The target is an IrrE N-terminal-like domain-containing protein.

Target sequence: MSRITIDVLEQQAEAMGLKVLESDIPGTTCGLYCDRLRTIWLADWLNDRQRLCTLCHELVHAKYRDLGCGTRFGVKCERRARRETASTLISPVEFAMAEELWDGDAWHMAAELGVTMQVLTDYRQILKDDFLRNAHDSSVGRLAG

Starting minibinder sequence: SEELRRDLSAMSREQREMVMALGKKTYESFVRETAGLSPEERRRKIEEYEALLRVIAAMLREQ

This is the structural model for those sequences.
Amino acid sequence: MSRITIDVLEQQAEAMGLKVLESDIPGTTCGLYCDRLRTIWLADWLNDRQRLCTLCHELVHAKYRDLGCGTRFGVKCERRARRETASTLISPVEFAMAEELWDGDAWHMAAELGVTMQVLTDYRQILKDDFLRNAHDSSVGRLAG
Amino acid sequence: SEELRRDLSAMSREQREMVMALGKKTYESFVRETAGLSPEERRRKIEEYEALLRVIAAMLREQ
Repeated sequence: MSRITIDVLEQQAEAMGLKVLESDIPGTTCGLYCDRLRTIWLADWLNDRQRLCTLCHELVHAKYRDLGCGTRFGVKCERRARRETASTLISPVEFAMAEELWDGDAWHMAAELGVTMQVLTDYRQILKDDFLRNAHDSSVGRLAG
Repeated sequence: SEELRRDLSAMSREQREMVMALGKKTYESFVRETAGLSPEERRRKIEEYEALLRVIAAMLREQ
């Protein structure tokens, strides 16, 4: 599968029994999920990249039946949503090509990949975590050798 | 119920205010969308929606 599109995410929401509505949400809030109403609201001022990333993010909350943020467990749920969004929207092959093309320039890479800067940052954190884990495992194996 | 209050208390006050405002704005659209359901299913869904908004309103008043 190549790049995930907004149509694919909307089809996923329908399959989950969710409503996706665009609304005038005041301030800077991009999206909101309410599990009891099975509803995702997206701010109507979002550009295409923001809408894609926001809908993907709220769908992760819906998948896990999260109740939002701002309480004792919101930080962990939000971290999970950010990481799953990044791994869903960014292909490892496309990431490698964008990194080579733009010499690691995050701003241009995010535009190339069709995601927000936050999603790209979250993806890089996943790679950093994986690299440190693999470097440790390789080092241990070589010493045993 | 107490489960509903527990779930809603996991949200911040600001989030509850947003859900209340957005829920009020989308209520009529929600009711229209249920017109194709059986009368019993429609009543059940509308009652659940209204109950949610009532509990949020009560929690916002409680400080």

All structures and binding effects described here are computed predictions rather than measurements.

## Mutant 1

Would S9Y with S12F be expected to raise or lower binding relative to the start? Lower it, most likely. Binder Ser9 only grazes target Thr71, while Ser12, in the binder's first loop, shares a backbone hydrogen bond with target Cys69. The mutant has no reliable pose, perhaps because aromatic rings crowd this close approach. The start remains the working design.

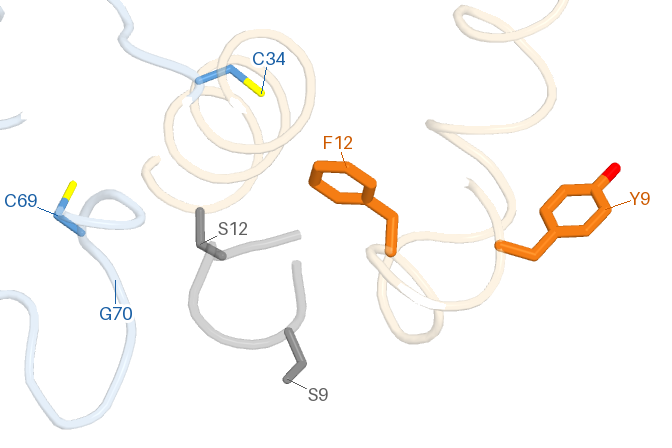
S12F and S9Y are laid onto the earlier pose near target Cys34, Cys69 and Gly70, with old side chains gray, new ones orange and target residues blue. Throughout, dashed lines are the polar contacts of just the one model drawn; the text follows the consensus of the predictions, so the two can differ.

## Mutant 2

If the working design acquires E3P and A10R, which way does predicted binding move? Downward. In binder helix 1, Glu3 brushes target Arg36, and Ala10 hydrogen-bonds through its backbone to target Thr71. The mutant cannot be placed confidently. Proline may disturb the helix, or arginine may be too bulky. Neither edit is kept.

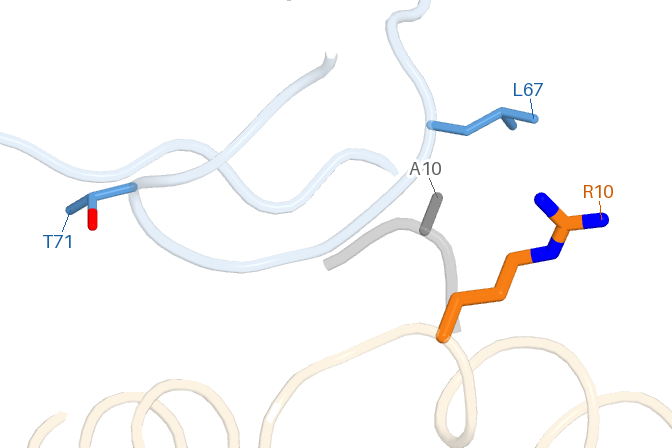
A10R is shown with target Leu67 and Thr71.

## Mutant 3

After M20Y and I56L, does binding go down? No, it is predicted to rise greatly. Neither position, in helices 2 and 3 respectively, steadily touches the target before or after. Elsewhere, binder Ala10 gains a backbone hydrogen bond with target Gly70, and binder Met18 and Val19 gain packing against target Leu32 and Cys34, respectively. The edits may act indirectly by adjusting how the helices sit, though neither can be credited alone. This becomes the working design.

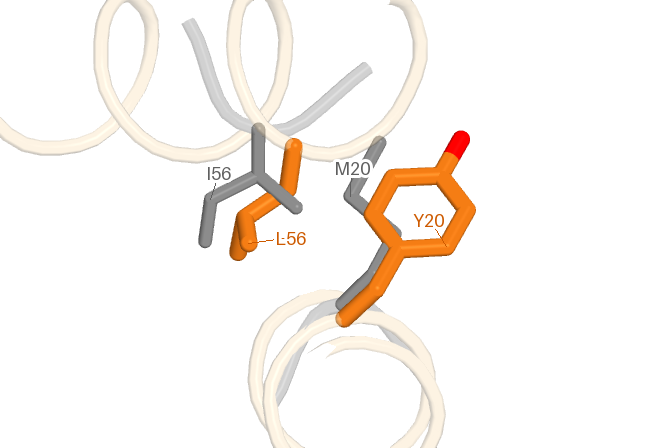
M20Y and I56L are shown, with no target residue close enough to draw.

## Mutant 4

Do K25A and E33Q damage binding? They do; predicted binding suffers badly. In helix 2, position 25 makes little contact either way. Binder Glu33, however, has a salt bridge with target Lys19, whereas Gln33 rests against that lysine and hydrogen-bonds to the target Val20 backbone. The lost charge may matter, as may the loss of binder Ala10's contacts with target Leu67 and Gly70. Both edits are dropped.

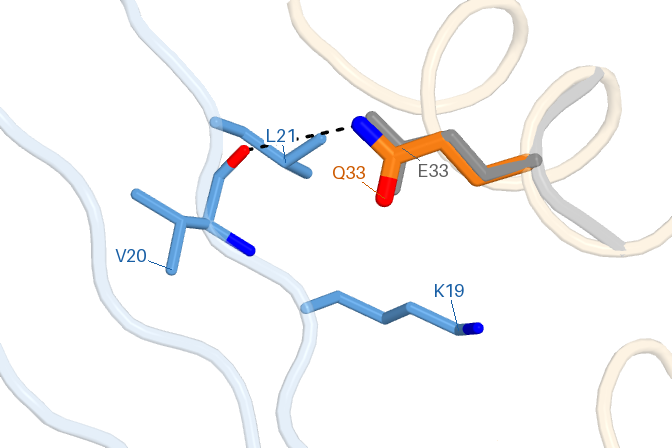
E33Q is shown near target Lys19, Val20 and Leu21, with the old binder laid onto the new pose.

## Mutant 5

What do S9R and E14R do to binding? Nothing notable; predicted binding holds about steady. Binder Arg9 skims target Thr71, as serine does. In helix 2, Glu14 has no steady partner, while Arg14 hydrogen-bonds to the target Pro26 backbone. That bond may offer little over bonding to water. The working design is unchanged.

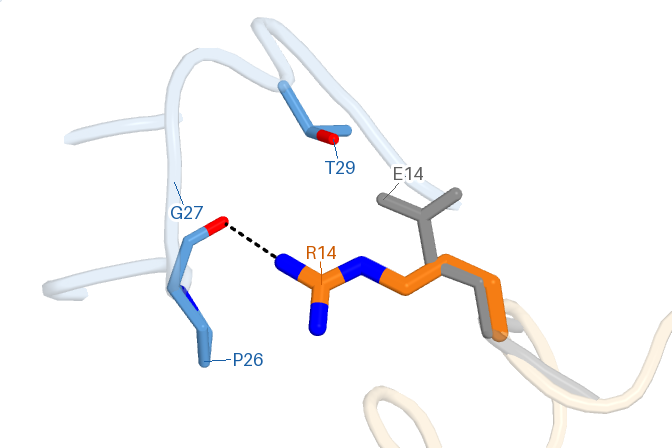
E14R is shown with target Pro26, Gly27 and Thr29.

## Mutant 6

Would L4R with S12T be expected to raise or lower binding? Lower it sharply, most likely. Binder Leu4, in helix 1, lies against target Arg36, and binder Ser12 now only grazes target Cys69 and Gly70. No dependable pose emerges for the mutant. Arginine beside arginine could cause repulsion, and branched threonine could strain the loop. The pair is set aside.

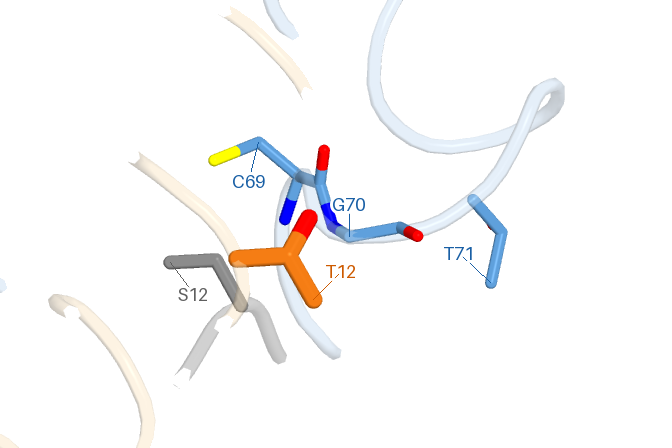
S12T is laid onto the earlier pose near target Cys69, Gly70 and Thr71.

## Mutant 7

If the working design takes on M11L and F30W, where does predicted binding go? Far downward. Binder Met11, in the loop, lightly touches target Cys34 and Leu67 through Gly70; leucine reaches only Leu67. Binder Trp30 packs against target Lys19, which phenylalanine merely brushes, but binder Ala10 and Val19 lose their packing with target Leu67 and Leu32. Flexible methionine may suit the loop better. Neither edit carries forward.

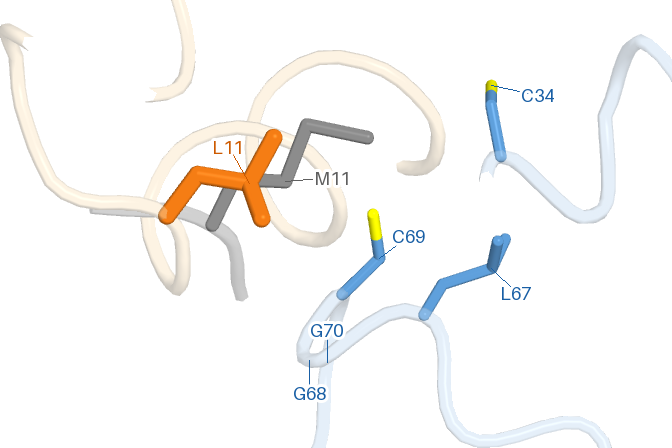
M11L is shown with target Cys34 and Leu67 through Gly70.

## Mutant 8

Does binding fall after Q15Y and E33R? Yes, it is predicted to fall. Binder Gln15, in helix 2, packs against target Cys69 and hydrogen-bonds to its backbone. Tyrosine instead meets target Leu32, Gly68 and the Tyr33 backbone. Binder Arg33 contacts target Lys19, Val20 and Leu21, but replaces a salt bridge with like charges. The new contacts apparently fail to offset that change and the lost packing around target Leu67. The working design stands.

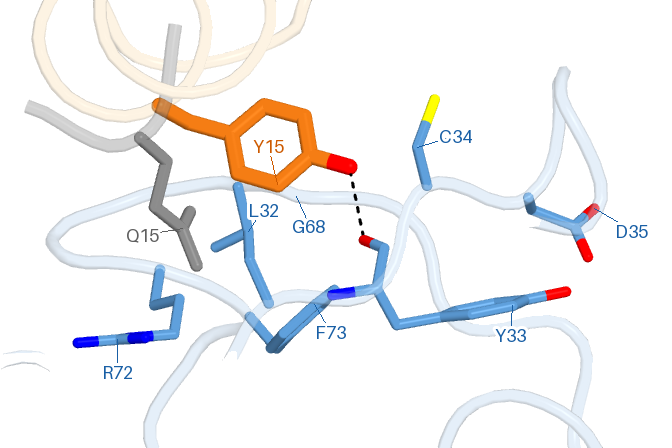
Q15Y is shown with target residues including Leu32, Tyr33 and Gly68.

## Mutant 9

Do D7S and Q15S harm binding? They do, severely, in the prediction. Binder Asp7, in helix 1, forms a salt bridge with target Arg36 and leans on target Leu67, while binder Gln15 holds target Cys69. The mutant has no trustworthy pose. Serine plausibly lacks the charge for one role and the reach for the other. Both edits are discarded.

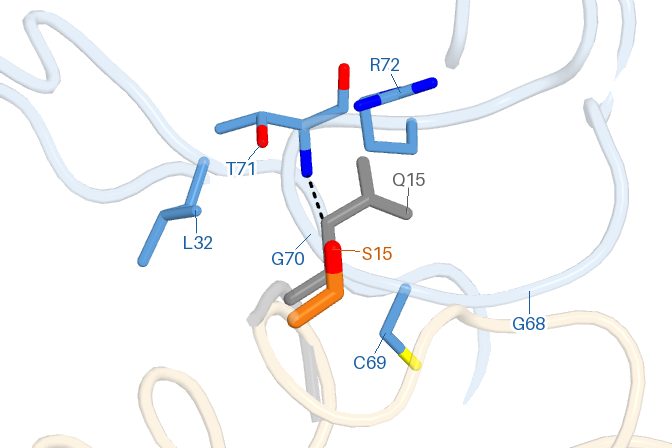
Q15S is shown with target Leu32 and Gly68 through Arg72.

## Mutant 10

What do L4K and L52I do to binding? They greatly weaken predicted binding. Binder Lys4 loses leucine's contact with target Arg36, while Ile52, in helix 3, preserves packing against target Arg36 and Leu37. The pose shifts, and binder Asp7 loses its salt bridge. As with L4R, charge repulsion is a plausible cause, though neither edit is tested alone. The pair is dropped.

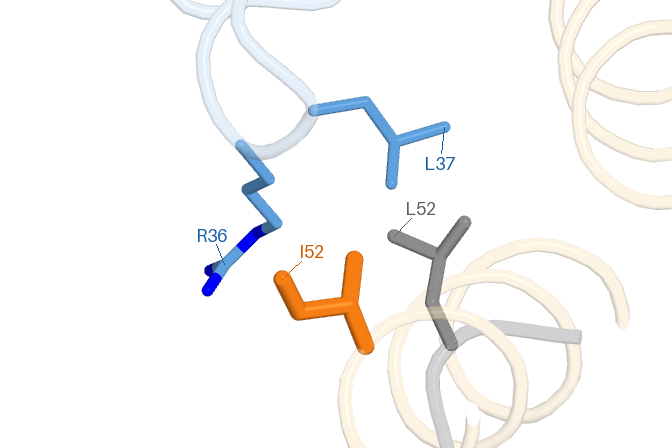
L52I is shown with target Arg36 and Leu37.

## Mutant 11

Should D7P with F30L be expected to raise or lower binding? Lower it by a wide margin. Binder Pro7 still meets target Leu67, but cannot form the salt bridge to target Arg36 and may distort helix 1. Binder position 30 loses its light touch on target Lys19, and binder Glu33's salt bridge to that lysine disappears too. Losing both charge pairs could explain the drop. Neither edit is kept.

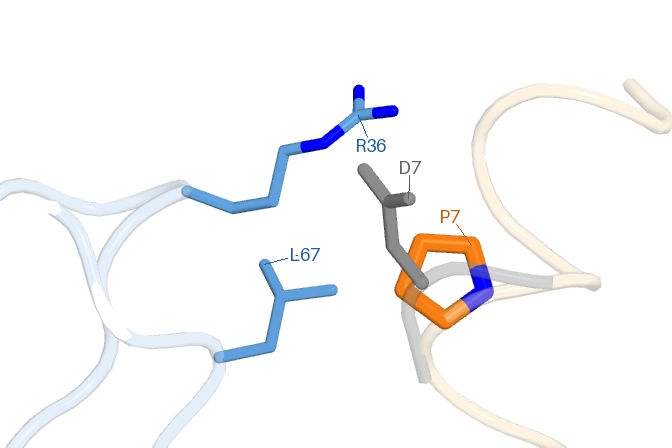
D7P is shown with target Arg36 and Leu67.

## Mutant 12

With Q15L and T26Y added, which way does predicted binding move? Steeply downward. Binder Leu15 packs against target Leu32, but its side chain cannot hydrogen-bond to target Cys69. In helix 2, Tyr26 retains threonine's contact with target Leu21, trading a hydrogen bond to target Trp41 for one to target Ser23. Binder Ala10, Met18 and Val19 also lose contacts, suggesting a poorer overall fit. The working design stays.

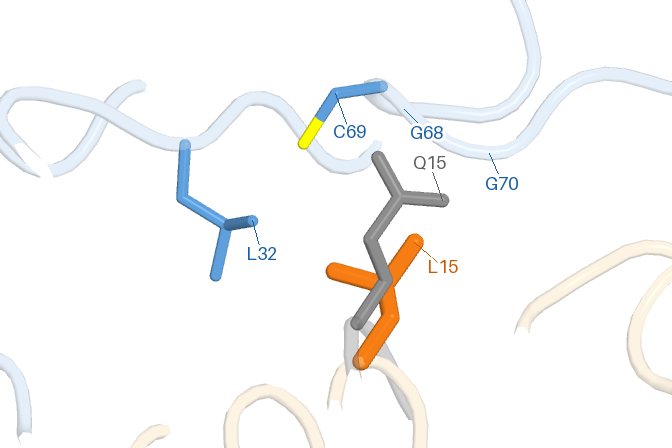
Q15L is shown with target Leu32, Gly68, Cys69 and Gly70.

## Mutant 13

After S12H and Y49M, does binding go down? Yes, a large fall is predicted. Binder Ser12 grazes target Cys69 and Gly70, and Tyr49, in helix 3, rests on target Leu37; neither replacement makes steady contact. The binder shifts, and its Leu4 and Asp7 let go of target Arg36. The small loop residue, the aromatic ring or both may help seat it. Both edits are left behind.

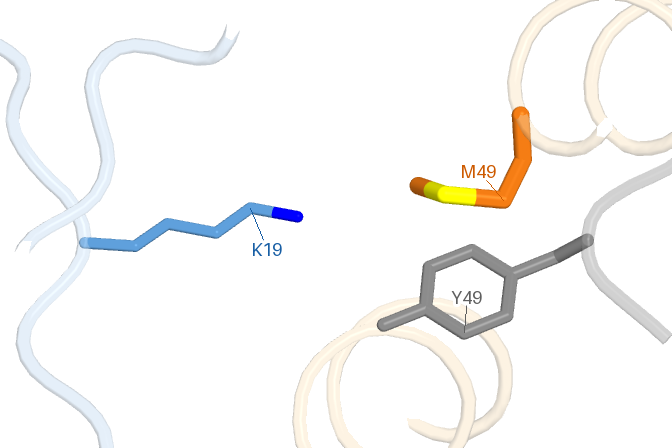
Y49M is shown with target Lys19, with the old binder laid onto the new pose.

## Mutant 14

Do A10G and M18V damage binding? They do; modelled binding suffers heavily. Binder Ala10 packs against target Leu67 and shares a backbone hydrogen bond with target Gly70, whereas glycine only skims target Thr71. In helix 2, Val18 touches target Pro26 in place of Thr29 and Leu32. Both smaller residues probably leave gaps, and both favor helices less. Neither is retained.

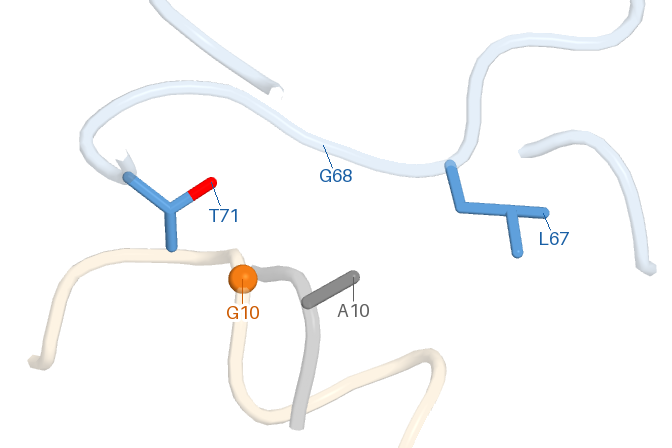
A10G is shown with target Leu67, Gly68 and Thr71.

## Mutant 15

What do T26E and L52V do to binding? They strengthen predicted binding. Binder Glu26 gives up threonine's hydrogen bond to target Trp41, keeps its contact with target Leu21, and adds packing and a salt bridge with target Lys19. Binder Val52 holds target Leu37 but no longer Arg36. The new charge pair plausibly outweighs the losses, which include binder Gln15's contacts with target Cys69. This becomes the working design.

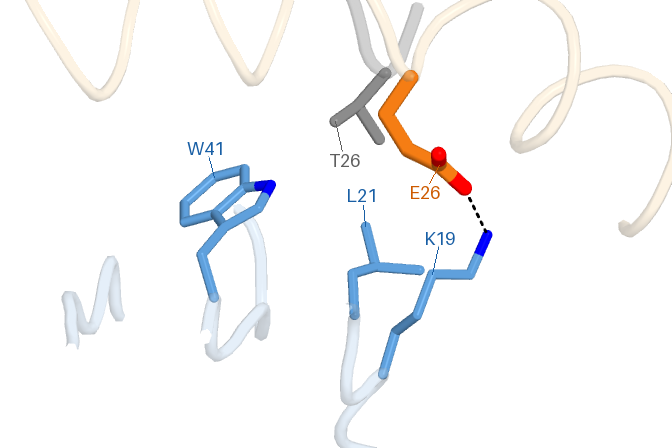
T26E is shown with target Lys19, Leu21 and Trp41.

## Mutant 16

Would F30V with E33M be expected to raise or lower binding? Lower it, most likely. Binder position 30 brushes target Lys19 either way, but Met33 loses glutamate's salt bridge and finds no steady partner. Binder Glu48 gains a salt bridge with target Arg36, apparently too little compensation. The edits are not kept.

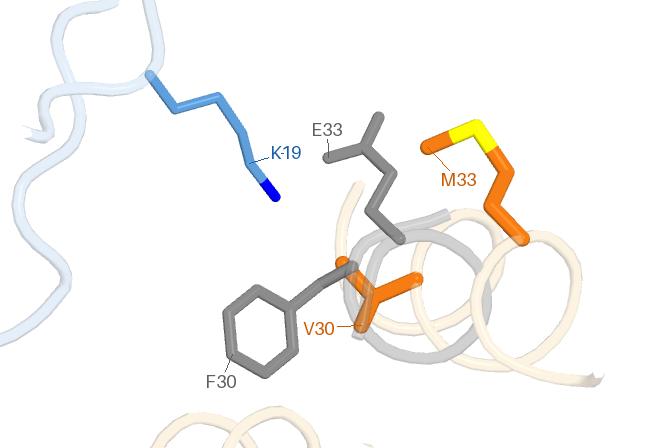
F30V and E33M are shown with target Lys19.

## What this target wants

The best design carries M20Y, T26E, L52V and I56L. It is predicted to bind far better than the start, with a confidently modelled interface.

Final sequence: SEELRRDLSAMSREQREMVYALGKKEYESFVRETAGLSPEERRRKIEEYEAVLRVLAAMLREQ

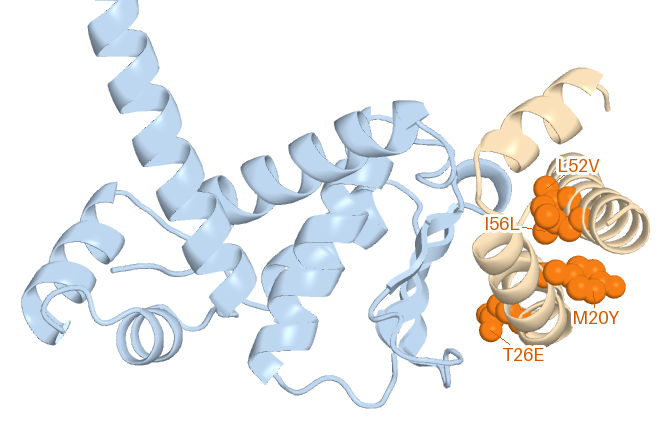
The final complex shows the target in pale blue and the binder in pale orange, with side chains that differ from the start as orange spheres.

Because every mutant pairs two edits, preferences at single positions are inferences. The predictions favor acidic binder side chains facing the target's positive charges: Asp7 for target Arg36, and Glu26 and Glu33 for target Lys19.

They also favor well-fitted nonpolar packing. Binder Leu4 lies against target Arg36, and small binder Ala10 fits against target Leu67 while its backbone bonds to target Gly70. Binder Met18, Val19 and Leu22 together cover target Pro26, Thr29, Leu32, Cys34 and Trp41, and binder Tyr49 and Val52 meet target Leu37. Outside the direct contacts, binder Tyr20 and Leu56 are favored as a pair.

On the binder, the predictions argue against positive charge at position 4, proline in helix 1, and removing the acids at 7 or 33. Every mutant that replaces Ala10, Met11, Ser12, Gln15 or Phe30 also fares worse, so a light contact is no guarantee that a position is free to change.